The starting design was a 94-residue minibinder that lay along a largely hydrophobic, helical surface of a DoxX family membrane protein from Nocardia terpenica.

Target sequence: MAQRLFGLTLRLFGLGLAGTGAAHFLAPEPFDRLTAVAFPDETRRWTLSNGATELILGLAVASRRTRLVGLAGFLAYAAFLTQRLISTQNSQN

Starting binder: PPPTPDDRRFMRFMERLSRFWLLVFGVIALLPRRAIRRELRRGPGGRHRRRAARLAAALRGIIHAGRGLPRFLRRITAHIVRQAAEERERRARQ

Every structure and binding effect described here was computed, not measured.

The binder's first helix made most of the contacts, running from target P30, F31, R33 and L34, past G16 and F13, to L5. Binder D7 formed a salt bridge with target R33, while I76 and I80 on the binder's second helix rested against target L34 and V37. Each mutant was compared with the baseline, the best design up to that point.

The first mutation, R38→P, replaced a first-helix arginine that had no lasting contact with the target. Once it was introduced, the predicted interaction weakened sharply. No reliable binding pose emerged, perhaps because proline, which cannot donate a backbone hydrogen bond, disrupted the helix.

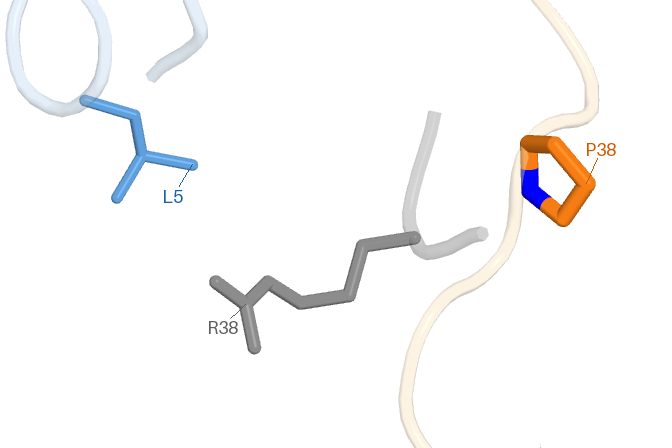
R38→P overlaid on the baseline pose near target L5, with the old side chain gray, the new one orange and target residues blue. In every panel, a dashed line is a polar contact in that particular model; only those that persist from model to model count as bonds in the text.

W21→L replaced a first-helix tryptophan that lay against target F13, G16 and L17 and hydrogen-bonded to T20. With this mutation, predicted affinity fell steeply, and the binder could not be placed with confidence. Glycine leaves room on a helix surface for a broad ring, and leucine probably could not fill that space, nor could it supply the hydrogen bond.

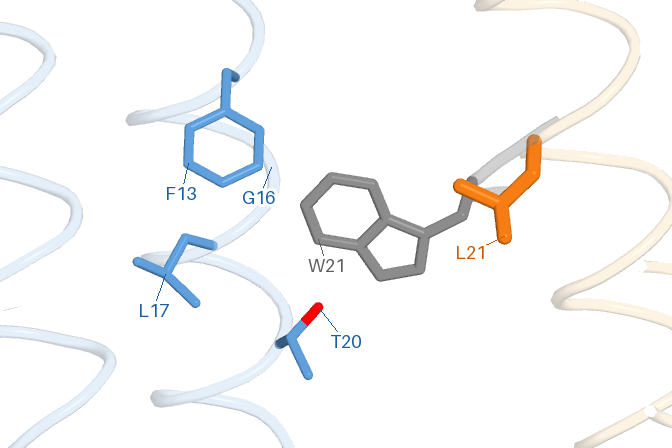
W21→L overlaid on the baseline pose, with target F13, G16, L17 and T20.

G66→A/R67→V changed two second-helix residues, neither in steady contact with the target. Our calculations indicated that the pair favored complex formation, and it became the baseline. The new residues also stayed off the interface, and binder A35 lost its contact with target L5, so the contacts did not explain the gain. Replacing a flexible glycine may have steadied the helix.

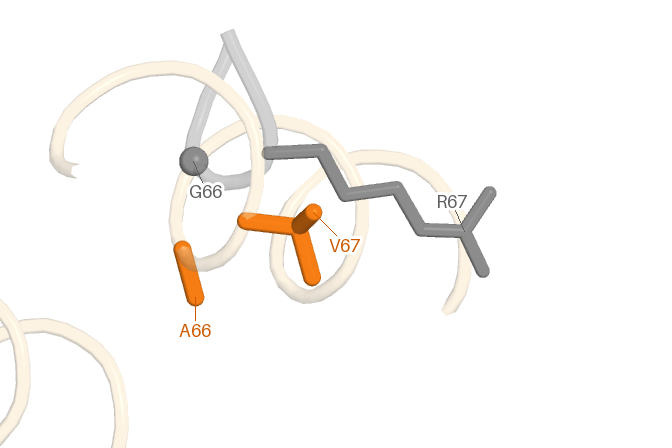
G66→A/R67→V, with no target residue near enough to draw.

D6→W/V24→F enlarged two first-helix residues: D6 grazed target R33, and V24 grazed target L12 and G16. The prediction was strongly unfavorable, with no dependable pose. One or both rings may have been too bulky to fit.

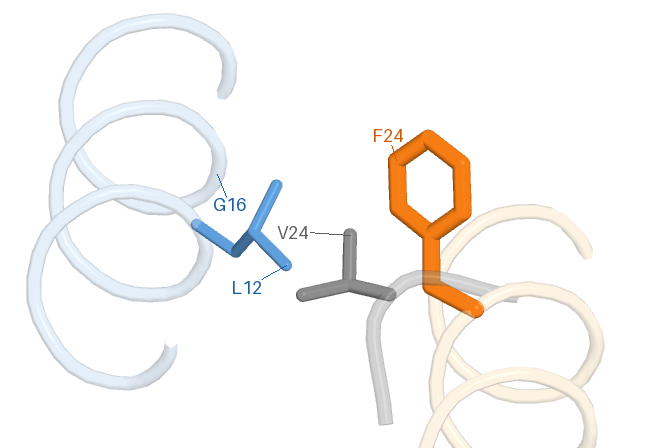
V24→F overlaid on the baseline pose, with target L12 and G16.

D6→H/F20→L/I80→F involved both helices. Binder D6 brushed target R33, F20 covered target G16, and I80 sat against target R33, L34 and V37. According to the prediction, this mutant was far worse at holding the target. It had no convincing placement, and the three mutations' effects could not be separated.

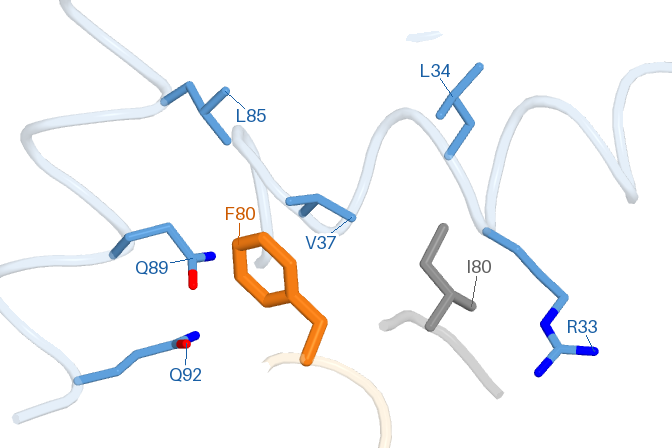
I80→F overlaid on the baseline pose, with target residues including R33, L34 and V37.

D7→E/R42→L/I80→E altered the salt bridge to target R33, a first-helix arginine that skimmed target M1, and the isoleucine on target R33, L34 and V37. Once these were introduced, the modelled interaction weakened greatly and the pose became uncertain. Putting a charge beside hydrophobic target residues was one plausible cost.

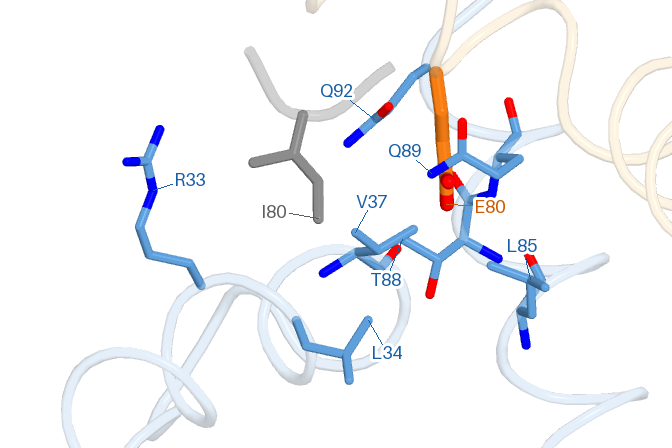
I80→E overlaid on the baseline pose, with target residues including R33, L34 and V37.

D7→N/F13→V changed the aspartate paired with target R33 and the binder phenylalanine resting on target P30 and F31. Here predicted affinity dropped a long way, leaving no trustworthy pose. Asparagine lacks the charge for a salt bridge and valine lacks a ring's reach, so either could have contributed.

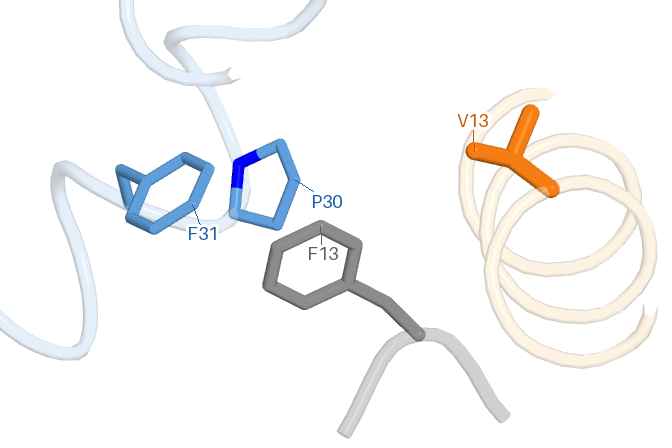
Binder F13→V overlaid on the baseline pose, with target P30 and F31.

L31→A/A84→D replaced a first-helix leucine on target L8 and a second-helix alanine just within reach of target R33. Our calculations indicated that this strongly disfavored complex formation. Binder D84 gained a salt bridge to target R33, but A31 only grazed target L5, while binder M14 and I76 lost target L34 and V37, respectively. The new charge pair apparently could not make up for the lost hydrophobic packing.

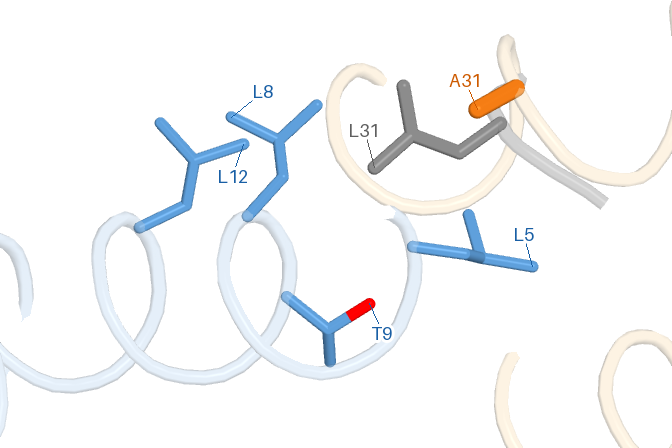
L31→A beside target L5, L8, T9 and L12.

E15→R/L17→F/R33→L all fell in the binder's first helix, where L17 lightly touched target T20 and the other two had no steady partner. The prediction was favorable, and all three joined the baseline. Binder F17 now sat firmly against target T20, while R15 and L33 stayed off the interface. The larger ring may have closed a gap, though it was never tried alone.

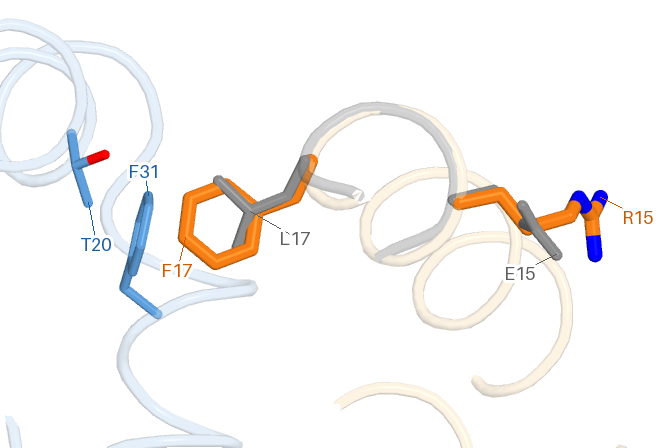
Binder L17→F and E15→R, with target T20 and F31.

I62→L/I76→L swapped two second-helix isoleucines, of which only I76 consistently met the target, at L34 and V37. According to the prediction, the pair made the binder worse at holding the target. Binder L76 kept target L34 but lost V37, L62 stayed clear, and binder F10 picked up target L34. Isoleucine's branching may have suited position 76 better, although an effect from position 62 remained possible.

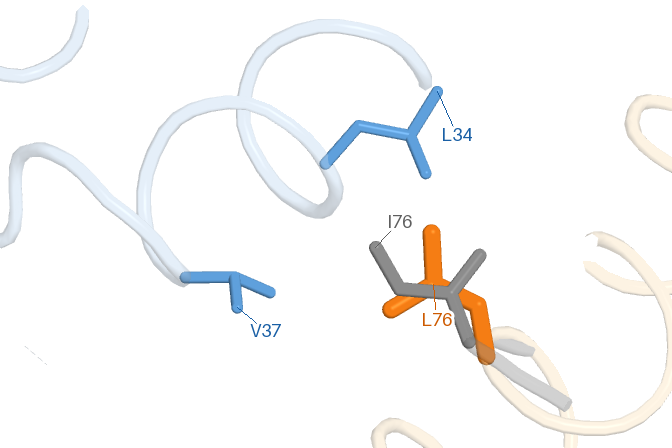
I76→L beside target L34 and V37.

L31→Y/E39→M changed a leucine that now lay on target L5 and L8, and a first-helix glutamate that brushed target M1. Once both were introduced, the predicted interaction weakened. Binder Y31 kept the leucine's partners, but M39 made no lasting contact, and binder R38 lost the contact it had by then with target M1. Loosening at this end, or a poorer fit for the more polar tyrosine, could have been responsible.

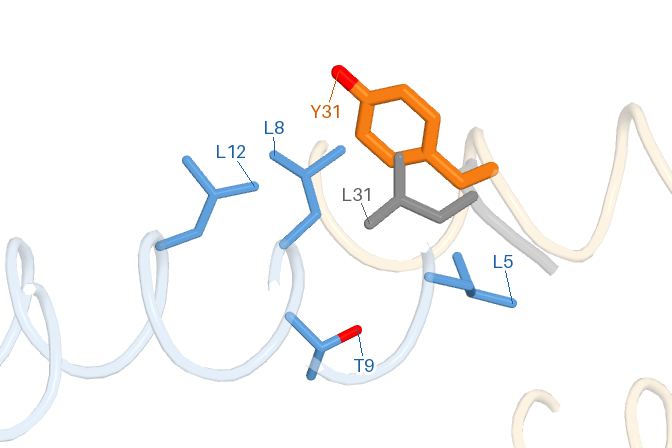
L31→Y beside target L5, L8, T9 and L12.

P32→W replaced a first-helix proline with no regular target contact. With this mutation, predicted affinity climbed, and the mutant became the baseline. Binder W32 settled against target L5 and F6 and hydrogen-bonded to T9, although binder I28 lost target F13. The ring probably helped by covering more hydrophobic surface, and removing proline may also have benefited the helix.

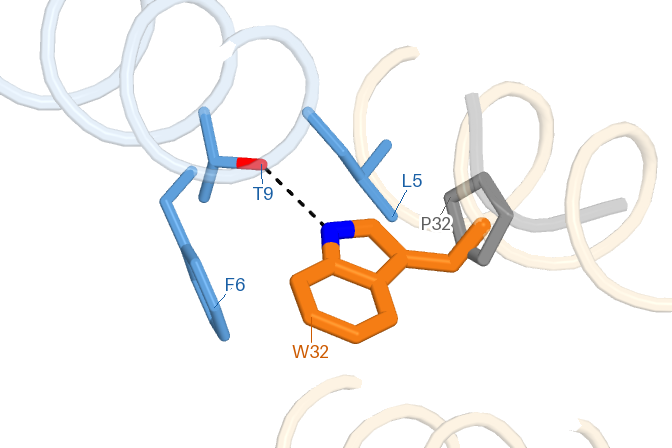
P32→W beside target L5, F6 and T9.

I80→V shortened the side chain on target R33, L34 and V37. Our calculations indicated that it was roughly neutral toward complex formation, and the baseline kept isoleucine. Binder V80 retained only target R33, but neighboring binder H79 now met target V37, which may have compensated.

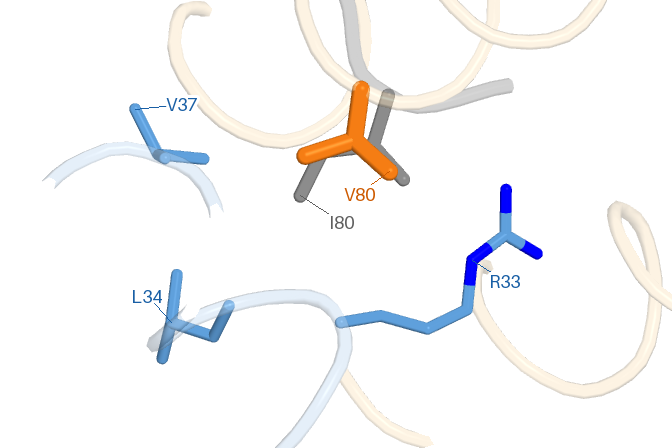
I80→V beside target R33, L34 and V37.

D7→P/F10→M/F13→I changed a cluster early in the first helix. Binder D7 paired with target R33, F10 covered target P30, R33 and L34, and binder F13 met target P30 and F31. The prediction was heavily unfavorable, and no clear pose was found. Losing the charge and both rings likely undid this patch, though no single mutation could be blamed.

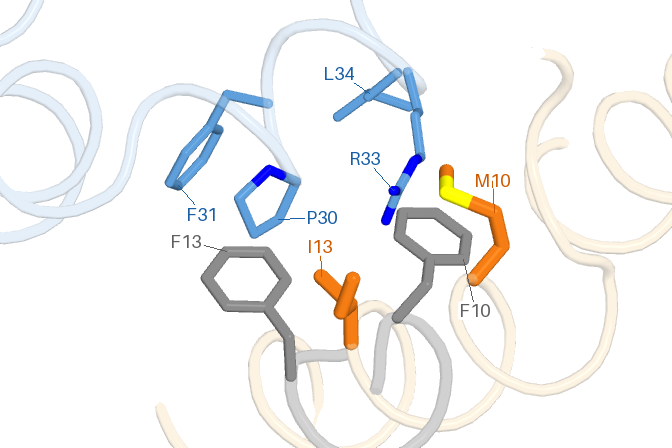
Binder F10→M and F13→I overlaid on the baseline pose, with target P30, F31, R33 and L34.

F10→H/F17→V/R38→T replaced the ring on target P30, R33 and L34, the ring on target T20, and the arginine on target M1. According to the prediction, the binder became far worse at holding the target. Binder H10 kept only target R33, V17 and T38 had no steady contacts, and binder I80 lost target L34. A new backbone hydrogen bond between binder D6 and target R33 seemed too little to offset such widespread losses.

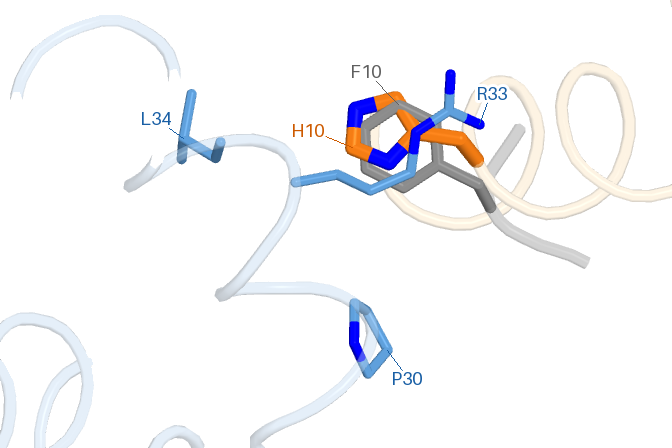
F10→H beside target P30, R33 and L34.

I80→Y put an aromatic ring in place of the isoleucine on target R33, L34 and V37. Once it was introduced, the computed interaction weakened sharply. Binder Y80 touched target R33 and V37 but not L34, and target R33 lost its salt bridge to binder D7 while gaining a backbone hydrogen bond with binder D6. Since valine had also given up target L34 at no clear cost, the likelier problem was tyrosine's bulk disturbing the arrangement around target R33.

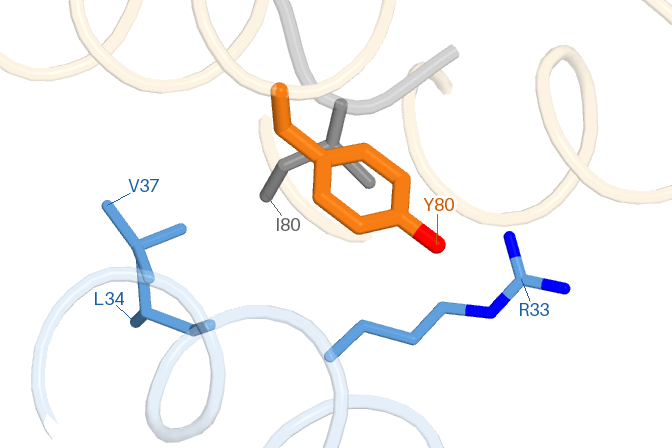
I80→Y beside target R33, L34 and V37.

W32→F exchanged the tryptophan that lay on target L5 and F6 and hydrogen-bonded to T9. With this mutation, predicted affinity was essentially preserved, and the baseline kept tryptophan. Binder F32 rested against the same target residues without the hydrogen bond, suggesting that the bond was dispensable.

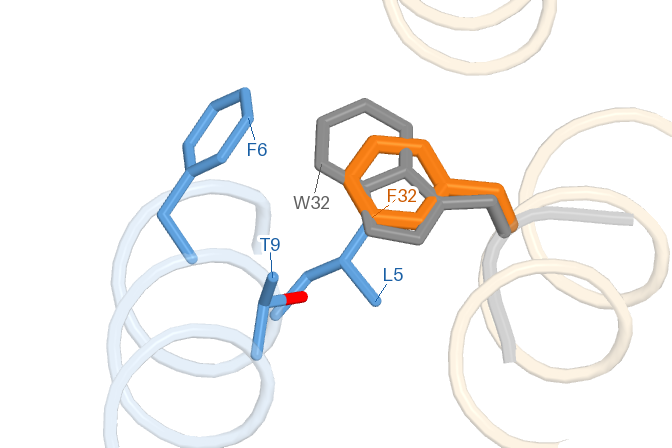
W32→F beside target L5, F6 and T9.

The best design overall carried E15→R/L17→F/P32→W/R33→L/G66→A/R67→V. It was predicted to bind far better than the starting design, with a confidently modelled interface.

Final binder: PPPTPDDRRFMRFMRRFSRFWLLVFGVIALLWLRAIRRELRRGPGGRHRRRAARLAAALRGIIHAAVGLPRFLRRITAHIVRQAAEERERRARQ

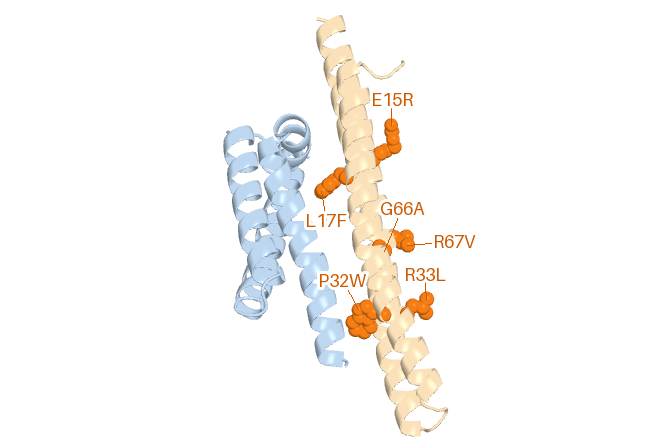
The final complex, with the target pale blue, the binder pale orange and side chains that differ from the start as orange spheres.

For this target, the predictions favored a long hydrophobic helix face with well-placed aromatic rings. The clearest evidence was for tryptophan at binder position 21, over target G16 and T20, and tryptophan or phenylalanine at 32, against target L5 and F6. Combined mutations pointed, less directly, to phenylalanines at binder positions 10 and 13 around target P30 and at 17 on target T20, along with leucine at 31 on target L8 and aspartate at 7 paired with target R33. On the second helix, compact branched side chains were preferred near target R33, L34 and V37: probably isoleucine at binder position 76, and isoleucine or valine at 80.

The predictions argued against proline at binder position 38, leucine at 21 and tyrosine at 80. Mutants that gave up several packing contacts at once along the first helix also fared poorly, even when they gained a salt bridge or hydrogen bond.